# Fitting a Helical Minibinder to a LuxR-Type Domain

How does a small protein grip a surface that mixes oily side chains with positive charges? On this HTH luxR-type domain-containing protein from Nocardiopsaceae, leucines and a tyrosine lie beside arginines and exposed backbone. A partner must cover the nonpolar parts without stranding polar groups away from water.

Target sequence: MRHFATHGERNGVKQHNGAGNSDSAAEISPEEAGLNDRERDVLRLLGAGYTNRQIARELHLAEPTVKKYLSRAMRKIDQPDRLRAGLYAYRHLIGG

The starting binder, 65 residues long: MSEQLRILYRWLRQIKEDFEQALLNARDPQEREEQLRRFQRDYAEVKREIRELERRRRRRRRRAA

In silico complex, binder last:
Amino acid sequence: MRHFATHGERNGVKQHNGAGNSDSAAEISPEEAGLNDRERDVLRLLGAGYTNRQIARELHLAEPTVKKYLSRAMRKIDQPDRLRAGLYAYRHLIGG
Amino acid sequence: MSEQLRILYRWLRQIKEDFEQALLNARDPQEREEQLRRFQRDYAEVKREIRELERRRRRRRRRAA
Repeated sequence: MRHFATHGERNGVKQHNGAGNSDSAAEISPEEAGLNDRERDVLRLLGAGYTNRQIARELHLAEPTVKKYLSRAMRKIDQPDRLRAGLYAYRHLIGG
Repeated sequence: MSEQLRILYRWLRQIKEDFEQALLNARDPQEREEQLRRFQRDYAEVKREIRELERRRRRRRRRAA
């Protein structure tokens, strides 16, 4: 029996998943972000420390396509740059 | 060294390399200052993850012993 009870109540305050911050308690979960399979694959490899070239090689994609998926994934998880997205993926997708 | 620790050190290496490249491309002291601040912020964030990982490894080694 495992359930996550850290999301706060929303009685008088609406919480939107648009706030990018470095506080891990405010991070949108992968389920809430709505990542598709390609976005998840790209993020997982990013979190494992792969460069865009290495990700492209692993997934048999062109580098511009990897950049496109990464950009979309970063918007969905509300992370402002590559490092923050990589650390997000490290924490949520590969375990850290 | 664990796979997770290797990942985090790989990130540190990338941050250092990006910073060195940014300094080579900087045109004035203001750009250098901005790049230094970015480096310090990014480096500290990954170092924090390393410390957290090392804490977990110590706890796991004590249970495994």

All structures and effects here were computed, with each outcome resting on how a prediction rated the interface. Every mutant carried two binder substitutions and was compared with the parent, the best design up to that point.

## 1. Q4G and I7K

With Q4G and I7K in place, the target was predicted to be engaged far worse than by the parent. On the binder's first helix, Q4 and I7 had both rested against target Y90. Q4 also hydrogen-bonded to the target's G95 backbone, and I7 reached its A48. No reliable pose emerged, perhaps because glycine removed a side chain while lysine brought charge to a nonpolar patch.

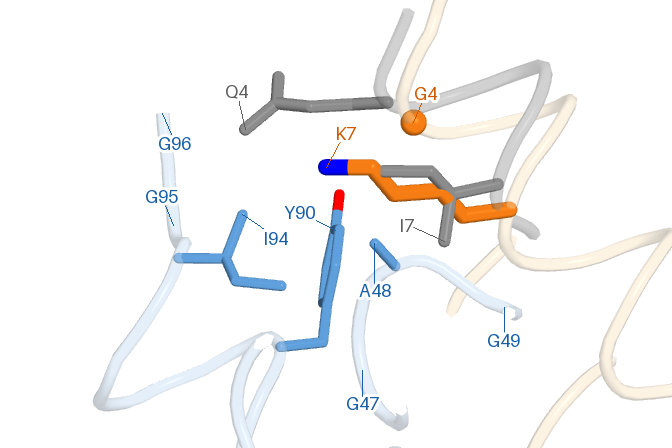
I7K and Q4G near target A48, Y90 and G95, with old side chains gray, new ones orange and target residues blue. Each close-up shows one of several predicted models, with close polar atoms joined by dashes; only those that persist from model to model count as bonds in the text.

## 2. Q14N and E45A

As for Q14N and E45A, this mutant bound much like the parent in the model. Binder N14 only grazed target G49, whose backbone Q14 had hydrogen-bonded. On the second helix, A45 gave up the glutamate's salt bridge to target R84 and most of its contact with L87, while binder V46 lost target L83. Those interactions seemed dispensable here.

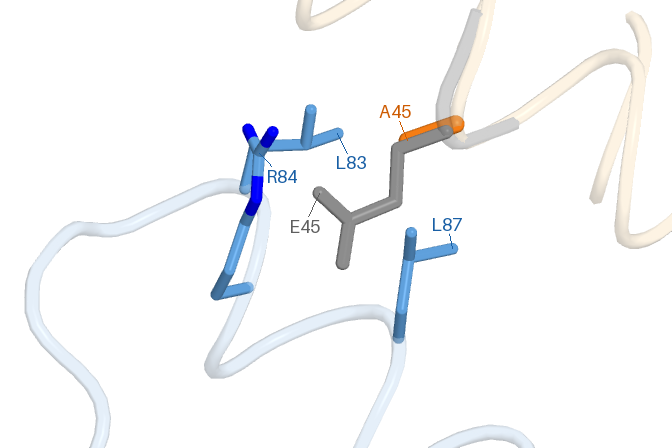
E45A beside target L83, R84 and L87, with the old binder laid onto the new pose.

## 3. R10W and R56L

R10W with R56L gave a far worse predicted binder. Binder R10 had lain against target G49 and hydrogen-bonded to the A48 backbone, whereas R56 had no stable contact. The mutant could not be placed with confidence. A rigid tryptophan may have been a poor substitute for arginine's flexible reach.

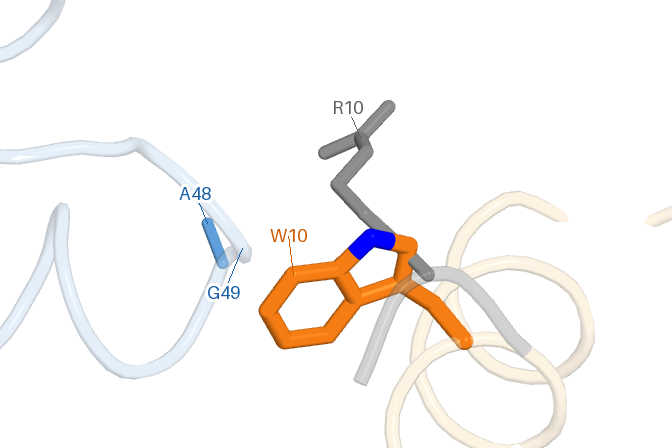
R10W beside target A48 and G49.

## 4. W11N and R56S

When W11N and R56S were introduced, predicted binding declined sharply, and the pose became uncertain. Binder W11 had spread across target L46, G49, L83 and G86. Small, polar asparagine was plausibly a poor cover for that surface, although the serine's share remained unknown.

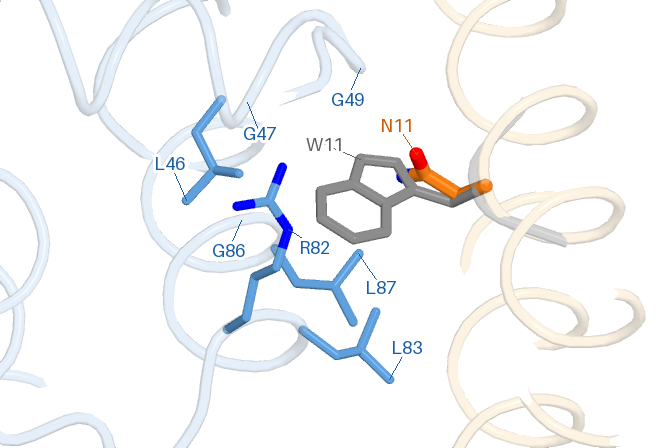
W11N near target L46, G49, L83 and G86, with the mutant laid onto the earlier design's pose.

## 5. L8T and R56M

With L8T and R56M, modelled engagement was much poorer. Binder L8 had leaned on target Y90, but the shorter, more polar threonine held no contact, and binder L53 met the ring instead. Position 56 stayed off the target, making the lost leucine the likelier cause.

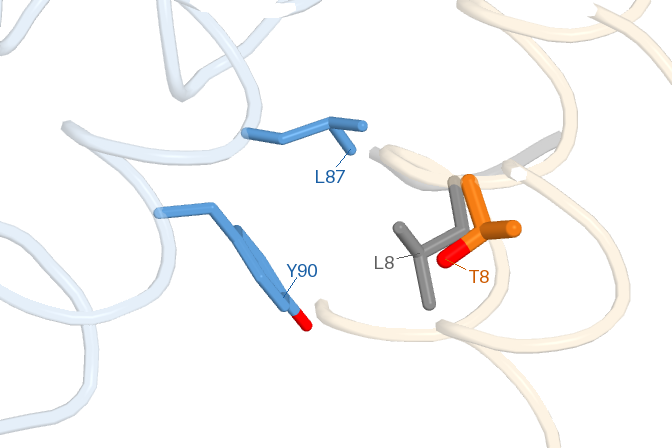
L8T near target L87 and Y90.

## 6. I7N and E45M

The I7N and E45M mutant was predicted to bind far more loosely, with no dependable pose. Methionine removed the charge that paired with target R84, but mutant 2 had tolerated that loss. Suspicion therefore fell more on the polar amide replacing isoleucine against target A48 and Y90.

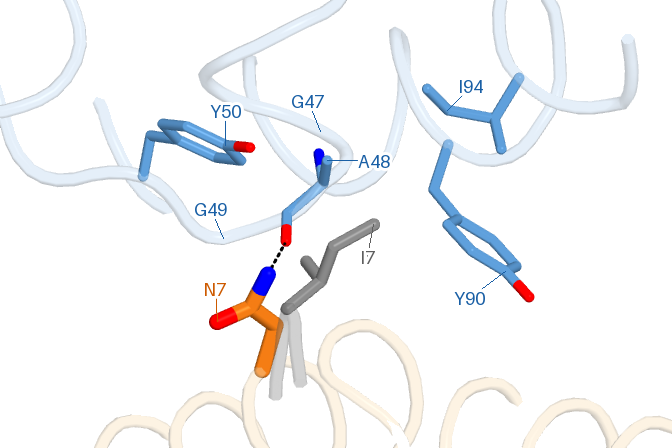
I7N near target A48, Y90 and I94.

## 7. I7M and D42E

I7M plus D42E made a much weaker binder in the prediction, which settled on no clear pose. Binder D42 had touched target L83 and formed a salt bridge with R84. Both substitutions preserved chemical character, suggesting that shape or length mattered at one or both positions.

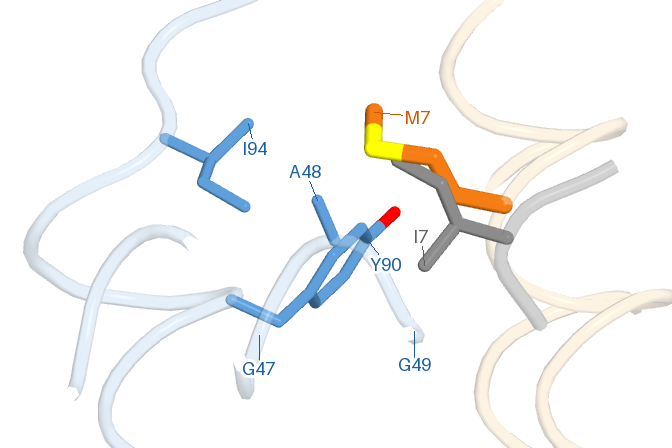
I7M near target A48, Y90 and I94.

## 8. W11I and Q14N

When W11I and Q14N went in, predicted binding improved. The pose shifted, and binder I11 kept only target G49 from the tryptophan's broad footprint, while N14 retained the hydrogen bond to that glycine's backbone. Smaller side chains may have let the helix settle more comfortably, though the contacts alone did not explain the gain. This mutant became the parent.

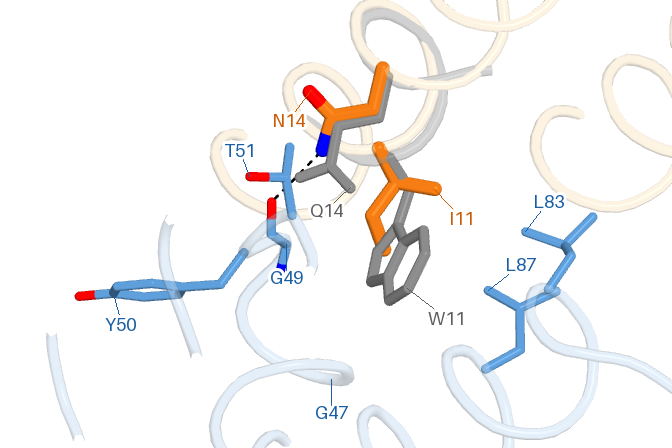
W11I and Q14N near target G49, T51 and L83, with the old binder laid onto the new pose.

## 9. I15M and D42E

With I15M and D42E in place, the target was expected to be held far less well. Binder M15 merely brushed target L83, where isoleucine had sat snugly. E42 still touched L83 but lost the salt bridge to target R84. The pose moved, bringing binder N14 against target T51 and binder E45 from target L87 to L83. Glutamate's extra carbon may have misplaced its charge.

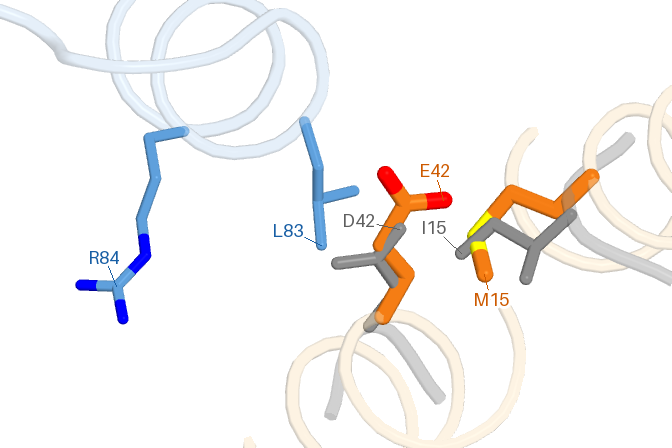
D42E and I15M beside target L83 and R84.

## 10. R38K and E45A

Turning to R38K and E45A, the model favored tighter binding. Neither residue at binder position 38 held a target contact. In this parent E45 touched target L87 but no longer bridged to R84, and alanine only skimmed that area. Removing an unpaired charge beside a leucine, or alanine's liking for helices, could have helped, but the substitutions were not separated. Both were carried forward in the new parent.

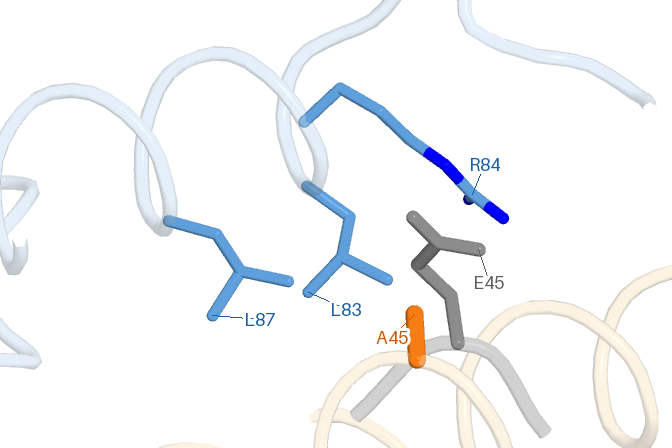
E45A near target L83, R84 and L87.

## 11. D28S and R48K

D28S with R48K brought no real change in predicted binding. Binder position 28, in a loop, stayed clear of the target. Binder K48 gained a salt bridge to target D23, outside the main site, without evident benefit. The parent was kept.

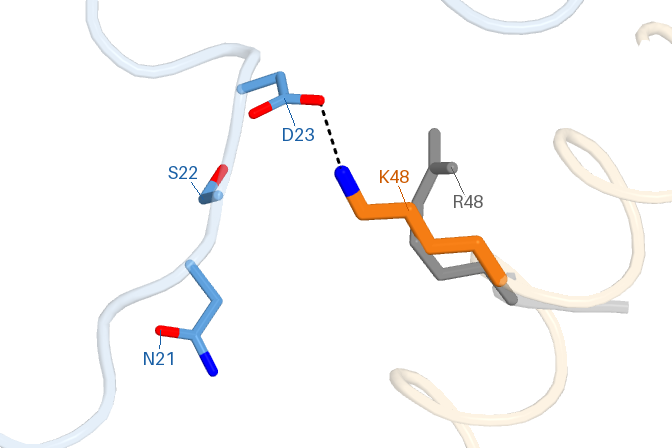
R48K near target N21, S22 and D23.

## 12. F39Y and R48K

When F39Y and R48K were introduced, computed binding held steady. Neither binder position had a lasting target contact before or after. The salt bridge to target D23 did not recur, suggesting it had been incidental.

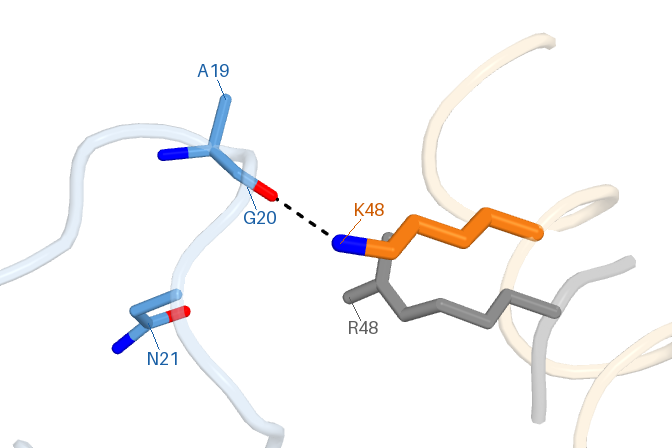
R48K near target A19, G20 and N21.

## 13. Q4F and E49A

With Q4F and E49A, predicted engagement was far worse, and no trustworthy pose remained. Binder E49 had lain along target L87 and R91, pairing with the arginine's charge. Alanine could supply neither that reach nor the charge, while phenylalanine may have crowded target Y90.

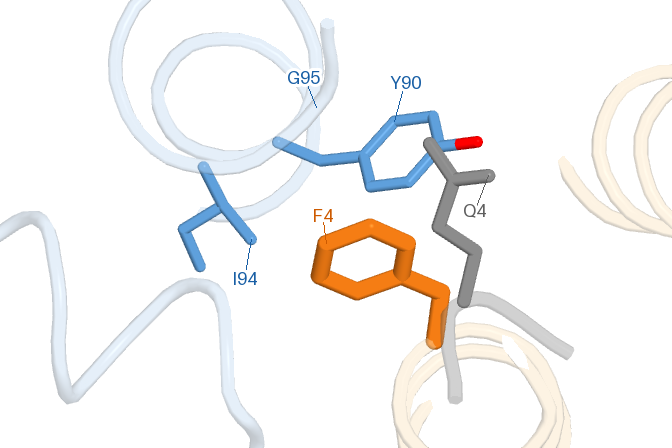
Q4F near target Y90, I94 and G95.

## 14. I15F and D42N

The I15F and D42N mutant bound more loosely in the model. Both new residues still touched target L83, but N42 traded the salt bridge for hydrogen bonds to target D81 and R84, and binder I11 lost target G49. A neutral amide may have been a weaker partner for arginine, or the larger ring may have nudged the first helix.

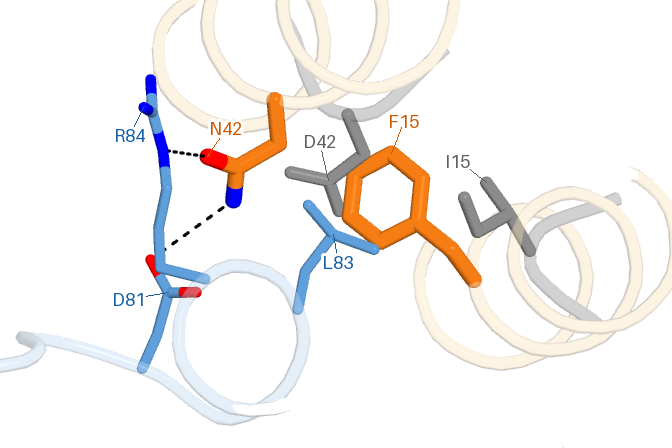
D42N and I15F near target D81, L83 and R84.

## 15. I15L and D42V

I15L with D42V gave a far worse predicted binder, whose position was unresolved. Leucine changed the branching of the binder's side chain against target L83, and valine removed the charge facing R84. The latter was the more drastic chemical change, but positions 15 and 42 had again moved together.

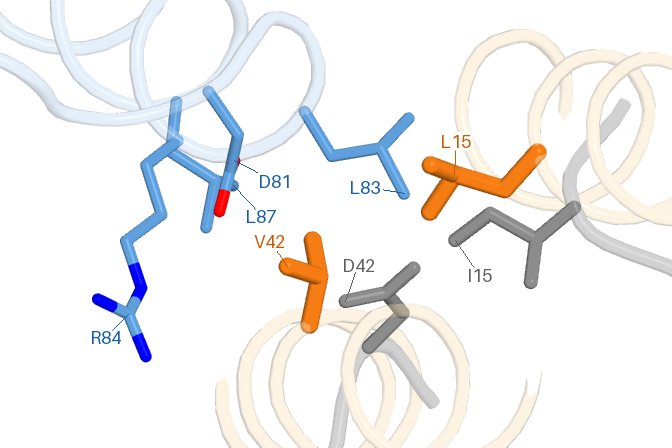
D42V and I15L near target D81, L83, R84 and L87.

## 16. Q4H and I11V

When Q4H and I11V were introduced, predicted binding stayed about level. Histidine preserved the contact with target Y90, while valine only lightly met target G49 and L83. Binder position 11 apparently needed little bulk in this pose. The parent was unchanged.

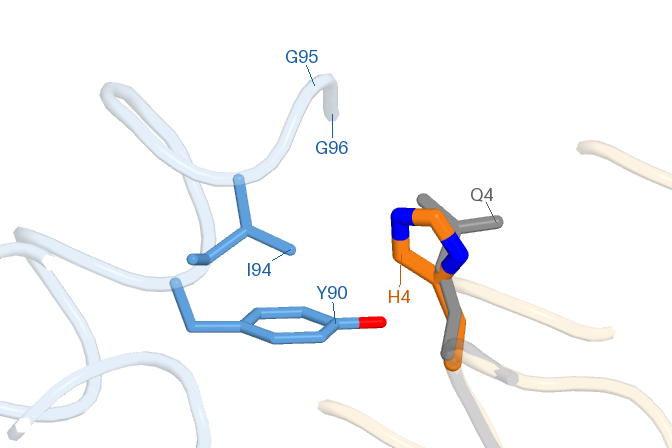
Q4H near target Y90, I94 and G95.

## 17. I7M and R10K

With I7M and R10K, modelled engagement was worse. Binder M7 kept target A48 but exchanged Y90 for I94. K10 stayed against target G49 yet lost the hydrogen bond to the A48 backbone, perhaps for want of arginine's longer, forked tip. As the pose shifted, binder I11 and V46 left target G49 and L87, respectively.

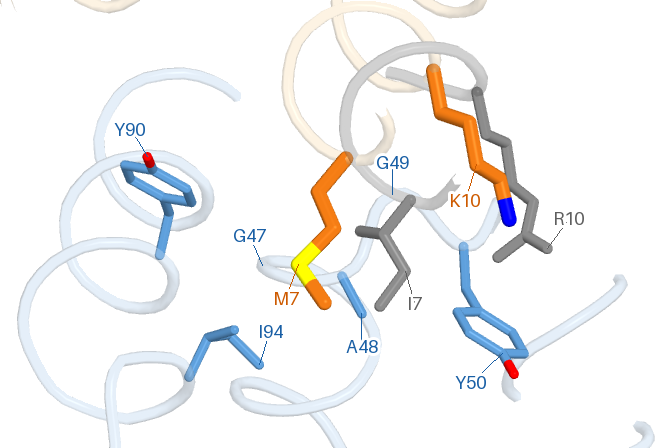
I7M and R10K near target A48, G49, Y90 and I94.

## 18. L8I and E49W

As for L8I and E49W, predicted binding was far looser. Binder I8 lost target Y90, as threonine had, suggesting that branching close to the backbone limited its reach. W49 covered target L87 and Y90 but abandoned the R91 salt bridge. Binder Q4 gained a hydrogen bond to target Y90, while I11 and V46 lost their hold on target G49 and L87.

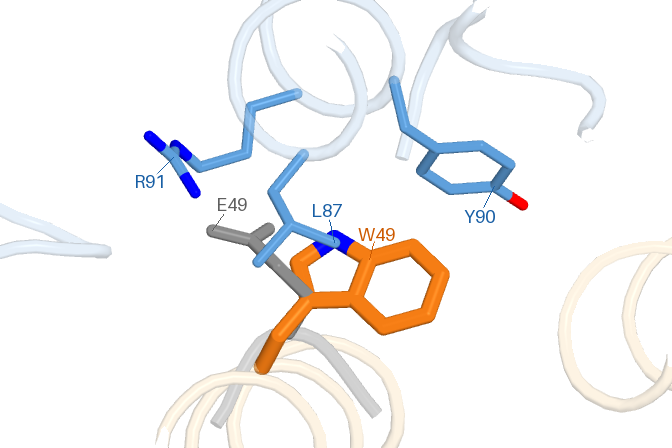
E49W near target L87, Y90 and R91, with the old binder laid onto the new pose.

## 19. Q4L and D42E

Q4L plus D42E made a much poorer predicted binder. Leucine still met target Y90, but E42 had no lasting contact at all. In the shifted pose binder N14 reached target T51, while binder L8, V46 and E49 lost packing against target Y90, L87 and R91, respectively. Every mutant containing D42E had fared far worse, implicating the longer acid without isolating it.

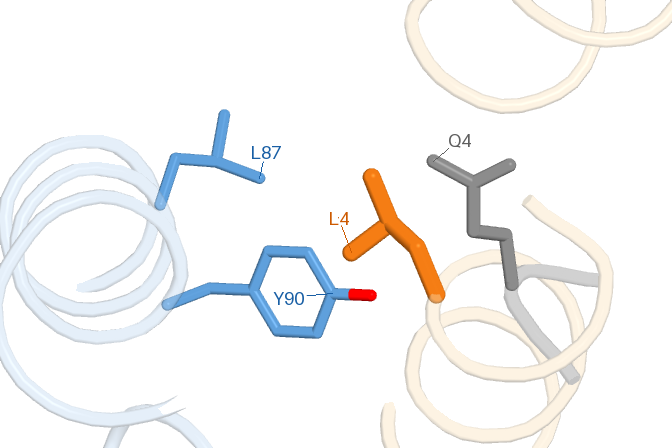
Q4L near target L87 and Y90, with the old binder laid onto the new pose.

## What this target wants

The best design was mutant 10, carrying W11I, Q14N, R38K and E45A. It had a confidently modelled interface and was predicted to bind far better than the start.

Final sequence: MSEQLRILYRILRNIKEDFEQALLNARDPQEREEQLRKFQRDYAAVKREIRELERRRRRRRRRAA

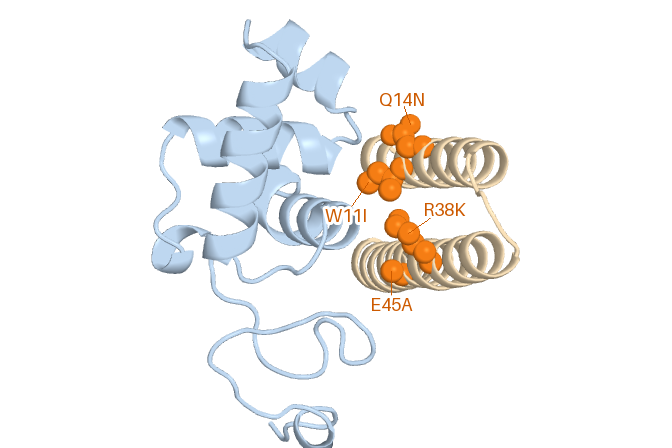
The final complex, with the target pale blue, the binder pale orange and side chains that differ from the start shown as orange spheres.

On the binder's first helix, the predictions favored I7 and L8 against target Y90, with glutamine or histidine at position 4 alongside. They favored R10 and N14 hydrogen-bonding to the backbone of target A48 and G49, and a modest nonpolar residue, isoleucine or valine, at binder position 11.

Target L83 and L87 were covered by binder I15 and V46, although V46 itself was never varied. Beside them, the predictions favored an acid for each target arginine: short D42 for R84 and longer E49 for R91. Alanine sufficed at binder position 45.

Because substitutions came in pairs, these preferences remained inferences. The predictions argued against polar residues at binder positions 7 and 8, against lengthening or neutralizing D42, and against removing the charge of E49. Even similar-looking replacements at 7, 8, 10 and 15 appeared only in poorer mutants, suggesting that this site cared about side-chain shape as well as chemistry.